The binder, an antibody Fv, covered a surface of β-strands, nearby loops and a short helical stretch on 50S ribosomal protein L7/L12 from Marispirochaeta. All structures and outcomes here were computed, so experiments might show different effects on binding.

Target sequence: MARAKSYYFIIDRLTPEKALLLKRGLLELSAVTDVKVDTRTSLAEVKATRKIEEDVKTACSLAGLELRTRIDRKDF

Starting Fv: VH: EVQLVESGGGLVQPGGSLRLSCAASGFTSRLSFMHWVRQAPGKGLEWVSAILIIIDATYYADSVKGRFTISRDNSKNTLYLQMNSLRAEDTAVYYCAREIFSESSFPLGMDVWGQGTLVTVSS VL: DIQMTQSPSSLSASVGDRVTITCQASQDISKKLNWYQQKPGKAPKLLIYDATTLQTGVPSRFSGSGSGTDFTFTISSLQPEDIATYYCQQSLESRLTFGQGTKVEIK

A model of the two together, with the target as the first chain:
């Protein structure tokens, strides 16, 4: 069983309402175990058992959000 | 290792304009905010404006919105505050400050500050 | 905007005393609260972030506690170099706000 890893994204146009929509949409995916979205920093952390950038991009589009970039750990 | 140095303060009449600069030296993460914080003589700290570096998103206190503009020049590693329509209540020492992110705590507070530059708005 | 109210506005204490400063937010801010020290004529210095976490290099006599709306900053044994004004600051919203400050003096 693959262990969940944290994936980090910068997502533009966040509001509290859209952040909730994004979180709910991503948690419907079986690969996703946790989602944290911070509207102040535009930073989202998605814990998943596989690479999920394309799923995040789709979920952002459906919520009226823009995925700007993935963040690598070296960026911190 | 990061140092911030403000400049551009001075005496200006009400209704005037002034541009503050904040020169940053050392490594600066793109996962950060840069802030302007001011302090009127004998008074407390007042947050003024911020820019989220990675996407250039800008934020303003209501007291300055529409009059002040935060910007930066990435090629010169410099933060600016353009101050228009200045009022006596804008008289303060203006600090620039950095606020970084971590994986576990976003964000971590303003961990690097400049020395401040004085702006005096008086007739 | 989220209002931050500090208490007391000023205090005098002796070297070695325990000093307590409180900060109250006008709404639940979880643990999104920072504490700064500003010595006379100097820029502020971050002491504590996320309500309880000491910044690197900050002496262990400084501590913070609380969550939600009620927060406490403590100096366990006041030292002469702790003469300063202390500020809380909420970091929940993009438009940041500071408390009005607490001036700490030595008797």
């Amino acid at each position: 069983m693959a262990r969940a890893k944290s994936y980090y994204f910068i997502i533009d146009r966040l509001t509290p309402e859209k952040a909730l929509l994004l979180k709910r949409g991503l948690l419907e995916l079986s690969a996703v175990t946790d989602v944290k979205v911070d509207t102040r920093t535009s930073l989202a952390e998605v814990k998943a058992t596989r690479k999920i950038e394309e799923d995040v991009k789709t979920a952002c589009s459906l919520a009226g959000l823009e995925l700007r970039t993935r963040i690598d750990r070296k960026d911190f | 290792e990061v140092q911030l140095v403000e400049s551009g303060g001075g005496l200006v009449q009400p209704g005037g304009s002034l541009r503050l600069s904040c020169a940053a030296s050392g490594f600066t993460s793109r996962l950060s905010f840069m802030h302007w914080v001011r302090q009127a003589p004998g008074k407390g700290l007042e947050w003024v404006s911020a820019i989220l570096i990675i996407i250039d998103a800008t934020y303003y206190a209501d007291s300055v919105k529409g009059r002040f503009t935060i910007s930066r020049d990435n090629s010169k590693n410099t933060l600016y505050l353009q101050m228009n329509s200045l009022r006596a209540e804008d008289t303060a020492v203006y600090y620039c400050a950095r606020e970084i992110f971590s994986e576990s705590s976003f964000p971590l507070g303003m961990d690097v500050w400049g020395q401040g530059t004085l702006v005096t708005v008086s007739s | 905007d989220i209002q931050m109210t500090q208490s007391p506005s000023s205090l005098s204490a002796s070297v070695g005393d325990r000093v307590t400063i409180t900060c109250q937010a006008s709404q639940d801010i979880s643990k999104k609260l920072n504490w700064y020290q500003q010595k006379p004529g100097k820029a502020p210095k971050l002491l504590i972030y996320d309500a309880t976490t000491l910044q690197t290099g900050v002496p262990s006599r400084f501590s913070g506690s609380g969550s939600g709306t009620d927060f406490t900053f403590t100096i366990s044994s006041l030292q002469p170099e702790d003469i300063a004004t202390y500020y809380c600051q909420q970091s929940l919203e993009s438009r940041l706000t500071f408390g009005q400050g607490t001036k700490v003096e030595i008797k």

Numbering runs sequentially along each chain, not by an antibody scheme. Initially, heavy-chain Arg30, Glu99 and Glu103 formed salt bridges with the target's Asp75, Arg40 and Arg73, respectively, while hydrophobic side chains covered the surface between them. Each candidate was built on the reference, the best design so far, and compared with it.

The first candidate changed heavy-chain serine 29 to arginine and isoleucine 55 to glycine, plus light-chain leucine 96 to tyrosine. The predicted loss was large, and no reliable binding pose emerged. Heavy-chain Ile55 had covered the target's Ile10 and Arg68, which glycine lacks the side chain to do. Tyrosine may also have been too bulky where light-chain Leu96 met the target's Arg40.

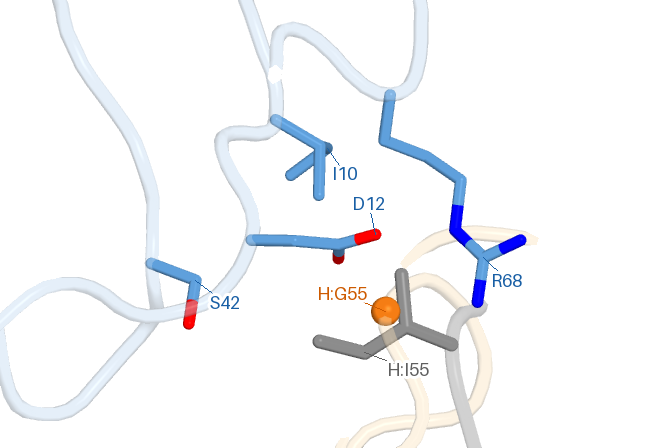
Heavy-chain isoleucine 55 to glycine near target Ile10 and Arg68, with the old side chain gray, the new orange and target residues blue. These views use one predicted model apiece and draw its polar contacts as dashes; a bond that most other predictions lack is treated as absent in the text.

Heavy-chain histidine 35 to asparagine, glutamate 99 to threonine and phenylalanine 101 to proline came with light-chain serine 94 to alanine. The modelled interaction became much weaker, with no dependable pose. Threonine could not reproduce the heavy-chain Glu99 salt bridge to target Arg40, a plausible cause, though the phenylalanine resting on target Thr41 had also gone.

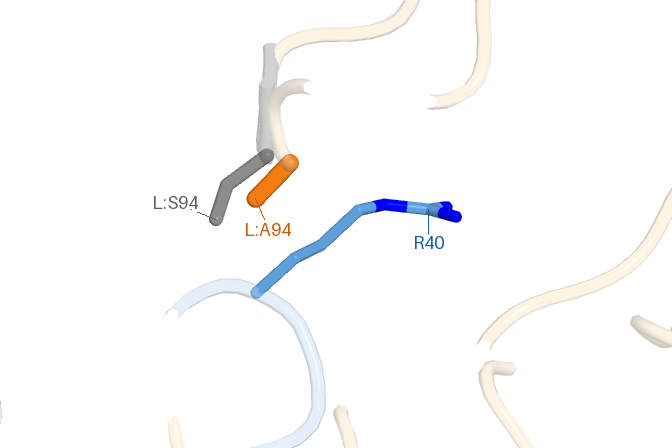
Light-chain serine 94 to alanine near target Arg40, overlaid on the reference pose.

Changing heavy-chain serine 29 and leucine 52 to aspartate, with light-chain leucine 96 to histidine, brought a large predicted loss. The binder could not be placed confidently. Heavy-chain Ser29 had sat near the target's Asp75, so an acid there might have been repelled, and both leucines had given way to polar groups that are costlier to bury.

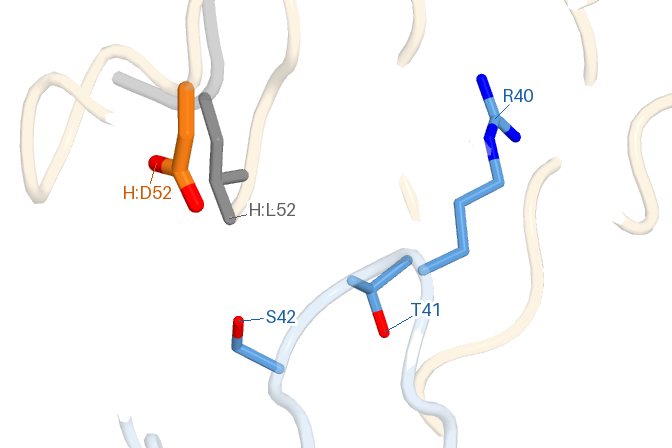
Heavy-chain leucine 52 to aspartate near target Arg40, Thr41 and Ser42, overlaid on the reference pose.

Next came heavy-chain phenylalanine 33 to tyrosine and serine 102 to phenylalanine, with light-chain serine 94 to tryptophan. The modelled interaction grew stronger, and this became the reference. Heavy-chain Tyr33 still leaned on target Thr41 but added a hydrogen bond to its backbone. Light-chain Trp94 lay against target Arg40, which serine had only grazed, and hydrogen-bonded to that backbone. Both rings carry a donor, so they probably suited this loop by combining packing with polar bonding. Heavy-chain Phe102 remained peripheral, while heavy-chain Leu52 now reached target Ile10.

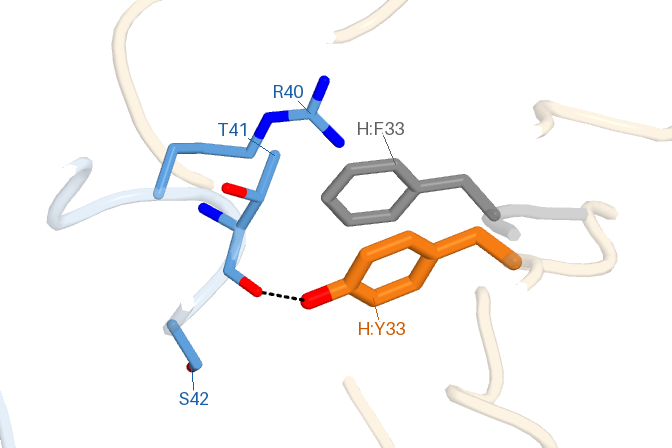
Heavy-chain phenylalanine 33 to tyrosine beside target Arg40, Thr41 and Ser42.

Heavy-chain serine 29 to glycine, leucine 31 to isoleucine and isoleucine 55 to tryptophan together gave a large predicted loss. The tryptophan spread across target Ile10, Arg68 and Thr69, the new isoleucine kept the leucine's contacts, and glycine gave up a hydrogen bond to target Asp75. Meanwhile, heavy-chain Tyr33 lost its bond to target Thr41, and heavy-chain Leu52 left target Ile10. The added bulk may have displaced the neighbouring loops.

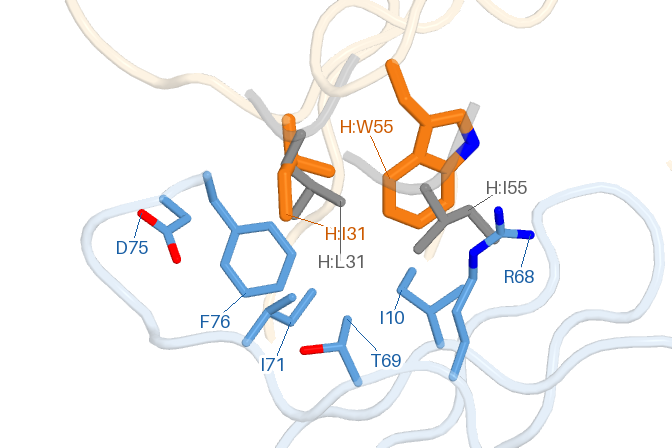
Heavy-chain leucine 31 to isoleucine and isoleucine 55 to tryptophan near target Ile10, Arg68, Ile71 and Phe76.

With light-chain threonine 52 to serine, leucine 92 to tyrosine and tryptophan 94 to histidine, the modelled interaction weakened sharply. The first two positions offered little or no contact. Histidine kept tryptophan's interactions with target Arg40 and added a bond to the target's Thr39 backbone, so its own contacts did not explain the result. However, heavy-chain Tyr33 switched its hydrogen bond from target Thr41 to Arg40, and heavy-chain Leu52 again left target Ile10.

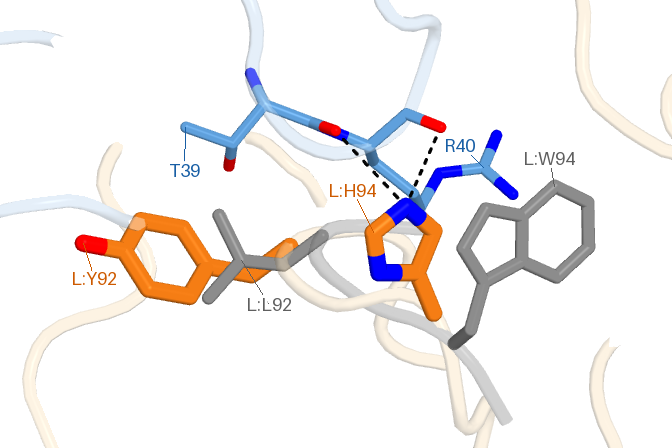
Light-chain tryptophan 94 to histidine and leucine 92 to tyrosine near target Thr39 and Arg40.

Another candidate combined light-chain leucine 92 to tyrosine, glutamate 93 to isoleucine and tryptophan 94 to alanine, for a large predicted loss. The first two stayed at the margin. Alanine was too small to cover target Arg40 and had no side-chain donor for its backbone, which likely mattered. The same heavy-chain shifts recurred.

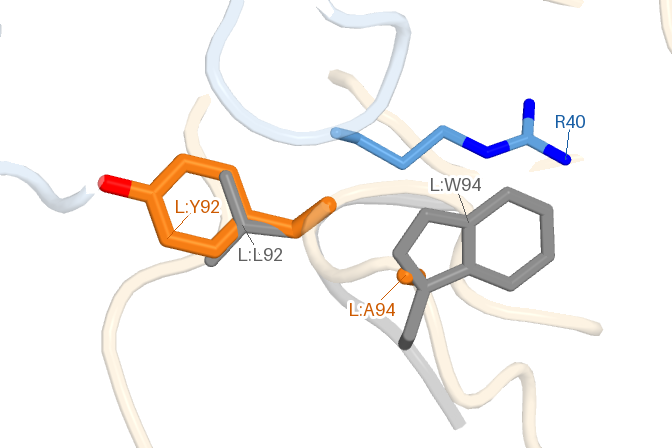
Light-chain tryptophan 94 to alanine and leucine 92 to tyrosine near target Arg40.

Heavy-chain arginine 30 to lysine and glutamate 99 to glycine, alongside light-chain leucine 96 to arginine, left the modelled interaction far weaker and the pose unresolved. Lysine could in principle still pair with target Asp75. The likelier trouble was at target Arg40, which lost its acidic partner and had a neighbouring leucine replaced by a like charge.

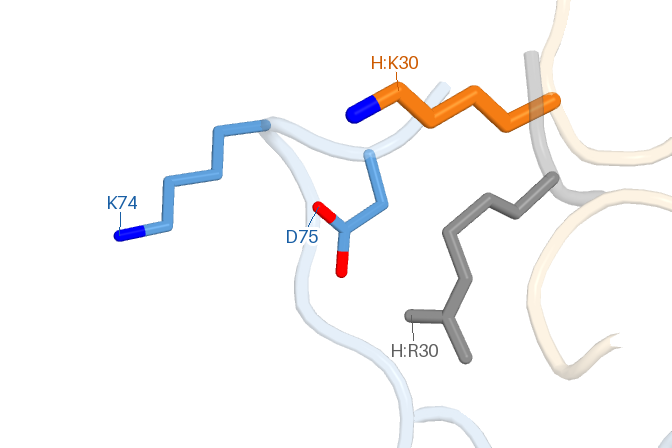
Heavy-chain arginine 30 to lysine near target Lys74 and Asp75.

Heavy-chain phenylalanine 101 to leucine, glutamate 103 to proline and serine 104 to glycine were then combined with light-chain leucine 92 to glutamine. A predicted gain made this the new reference. The new leucine held target Thr41 but released Leu43. Proline kept the packing against target Tyr8 and Phe76, without the earlier hydrogen bond to Tyr8, while glycine and glutamine only brushed the surface. The contacts did not account for the gain, though the proline-glycine pair may have favored a suitable turn in CDR-H3.

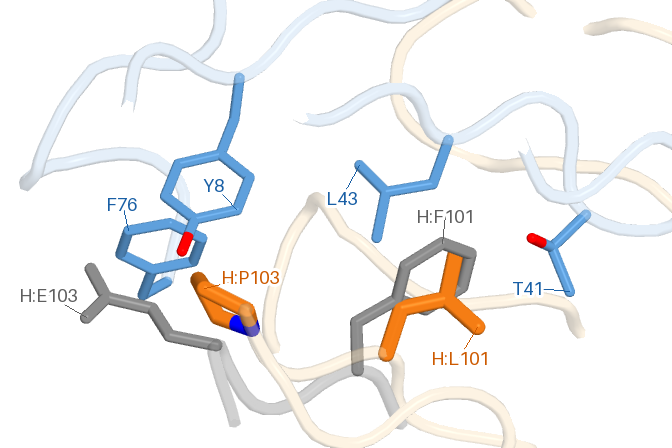
Heavy-chain glutamate 103 to proline and phenylalanine 101 to leucine near target Tyr8, Thr41, Leu43 and Phe76.

For heavy-chain arginine 30 to tyrosine and leucine 31 to serine, with light-chain glutamate 93 to aspartate, the predicted loss was large. Tyrosine removed an unfavorable approach to target Lys74 but also the salt bridge to Asp75. Serine hydrogen-bonded to that aspartate's backbone yet no longer reached target Ile71. The light-chain mutation barely altered any contact, so the heavy-chain pair seemed more responsible.

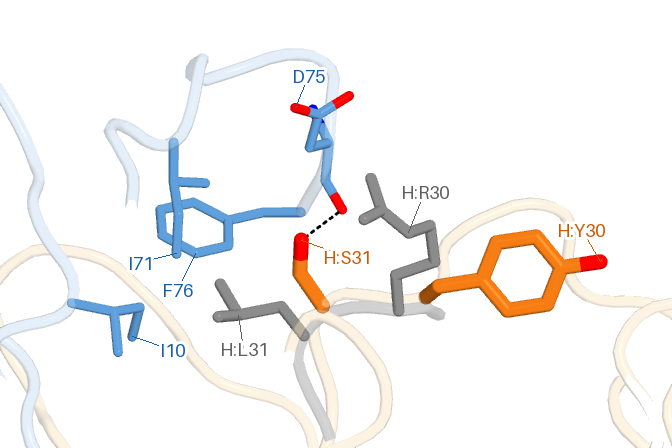
Heavy-chain leucine 31 to serine and arginine 30 to tyrosine near target Ile71, Asp75 and Phe76.

Heavy-chain leucine 31, leucine 52 and glutamate 99 each went to threonine, and tyrosine 33 to lysine. The modelled interaction got much weaker, and no trustworthy pose was found. The leucines had covered target Ile71, Phe76 and Ile10, while the tyrosine and glutamate had held the target's Arg40–Thr41 loop. With so many supports changed, no single cause could be identified.

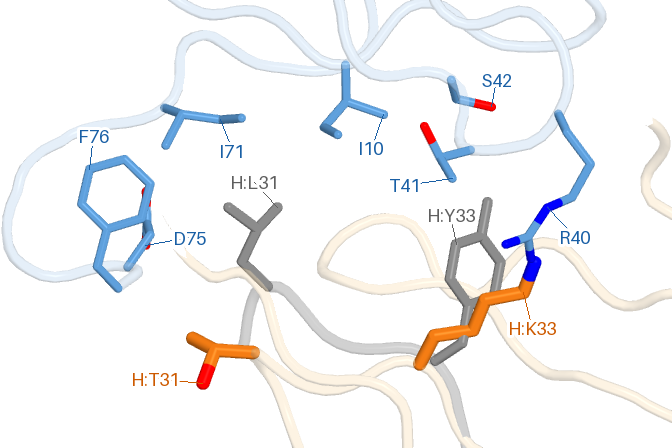
Heavy-chain leucine 31 to threonine and tyrosine 33 to lysine near target Arg40, Thr41, Ile71 and Phe76, overlaid on the reference pose.

Heavy-chain tyrosine 33 to phenylalanine and leucine 101 to phenylalanine, plus light-chain tryptophan 94 to asparagine, produced a predicted loss. Heavy-chain Phe101 and light-chain Asn94 preserved their predecessors' contacts. Heavy-chain Phe33 still packed but, lacking a hydroxyl, could not bond to the target's Arg40 and Thr41 backbone. That suggested the hydroxyl mattered, although contacts with target Asp75 and Ile10 also slipped.

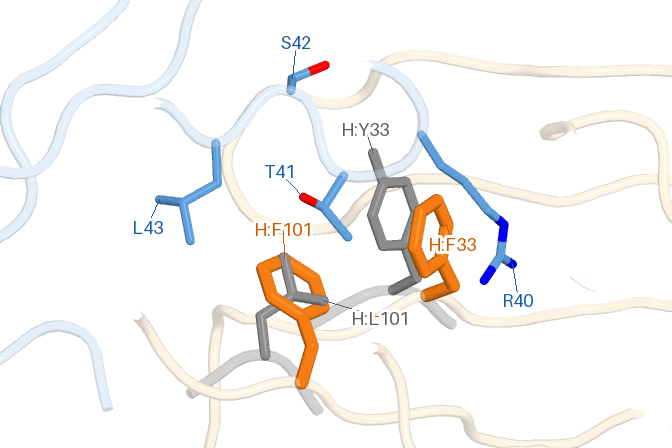
Heavy-chain tyrosine 33 to phenylalanine and leucine 101 to phenylalanine near target Arg40, Thr41 and Leu43.

Heavy-chain phenylalanine 27 to valine, isoleucine 55 to histidine and alanine 57 to arginine accompanied light-chain tryptophan 94 to glutamate. The modelled interaction was far weaker. Valine made no contact, histidine retained isoleucine's, and arginine gained a salt bridge with target Asp12. Despite its complementary charge, glutamate scarcely reached target Arg40, and heavy-chain Tyr33 lost its bond to target Thr41. The new salt bridge apparently could not compensate.

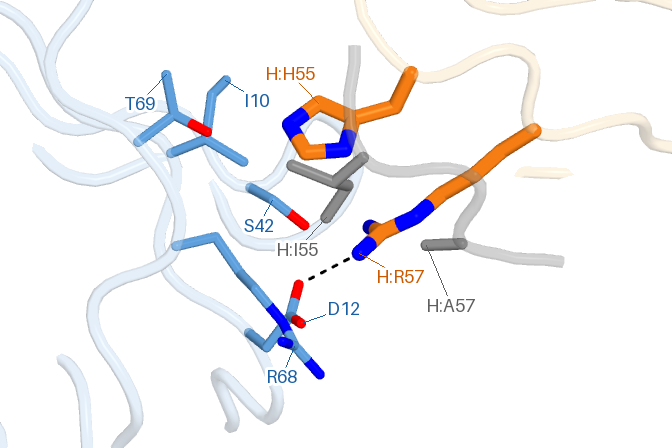
Heavy-chain isoleucine 55 to histidine and alanine 57 to arginine near target Ile10, Asp12 and Arg68.

Heavy-chain serine 29 to glycine and phenylalanine 106 to asparagine, with light-chain arginine 95 to serine, yielded a predicted gain and became the reference. Glycine dropped the hydrogen bond to target Asp75, asparagine gave up packing against target Asp38 and Leu43, and the light-chain position touched nothing before or after. The contacts left this gain unexplained. It did suggest that the same glycine had not, by itself, caused the earlier loss.

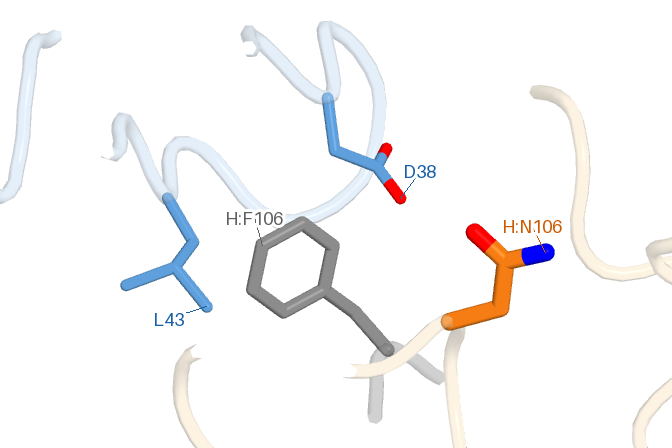
Heavy-chain phenylalanine 106 to asparagine near target Asp38 and Leu43.

Heavy-chain isoleucine 54 to tyrosine, tyrosine 59 to glycine and proline 107 to alanine led to a large predicted loss, without a credible pose. The isoleucine had fitted against target Thr69 and Asp75, where a ring may have been too large. The proline had rested on target Thr41 and perhaps also shaped CDR-H3.

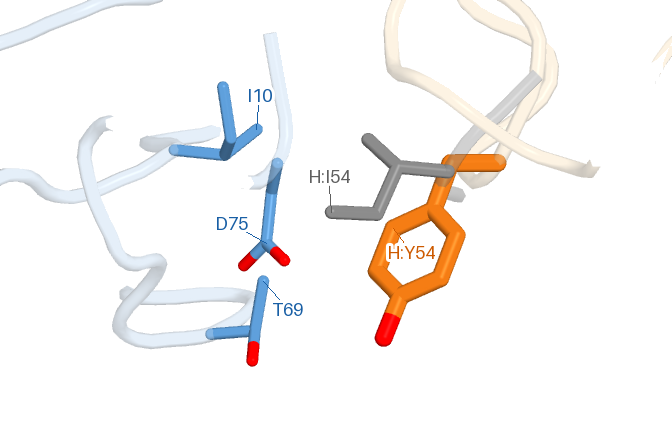
Heavy-chain isoleucine 54 to tyrosine near target Ile10, Thr69 and Asp75.

The best design overall carried heavy-chain Gly29, Tyr33, Leu101, Phe102, Pro103, Gly104 and Asn106 with light-chain Gln92, Trp94 and Ser95. Its interface was confidently modelled, and its predicted gain over the start was large.

Final Fv: VH: EVQLVESGGGLVQPGGSLRLSCAASGFTGRLSYMHWVRQAPGKGLEWVSAILIIIDATYYADSVKGRFTISRDNSKNTLYLQMNSLRAEDTAVYYCAREILFPGSNPLGMDVWGQGTLVTVSS VL: DIQMTQSPSSLSASVGDRVTITCQASQDISKKLNWYQQKPGKAPKLLIYDATTLQTGVPSRFSGSGSGTDFTFTISSLQPEDIATYYCQQSQEWSLTFGQGTKVEIK

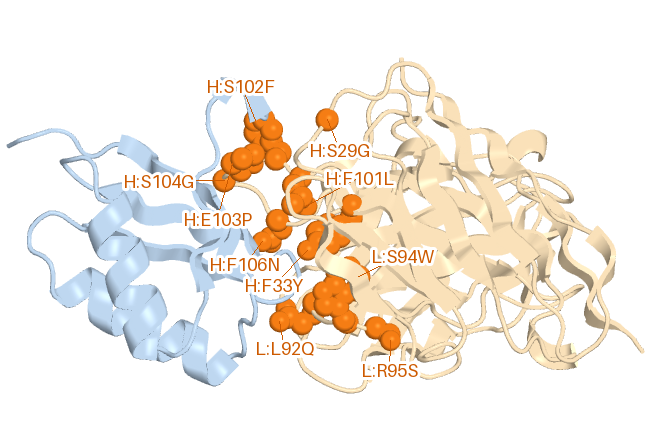
The final complex, with the target pale blue, the binder pale orange and side chains differing from the start as orange spheres.

Since mutations always came in groups, individual preferences remained inferences. Above all, the predictions favored enclosing the target's Arg40–Thr41 loop. That meant an acid at heavy-chain 99, donor-bearing aromatics at heavy-chain 33 and light-chain 94, and compact nonpolar side chains at heavy-chain 101 and 107 and light-chain 96. Around it, they favored aliphatic heavy-chain residues at 31, 52, 54 and 55 against target Ile71, Ile10, Thr69 and Arg68, and heavy-chain Pro103 against target Tyr8 and Phe76. Basic residues complemented the target's acids, with heavy-chain Arg30 at Asp75 and light-chain Lys32 at Asp38. The predictions argued against removing the acid facing target Arg40, replacing light-chain Trp94, or putting bulky or polar groups at light-chain 96 and the aliphatic heavy-chain sites. Extra contacts elsewhere did not rescue candidates whose hold on the central loop had shifted.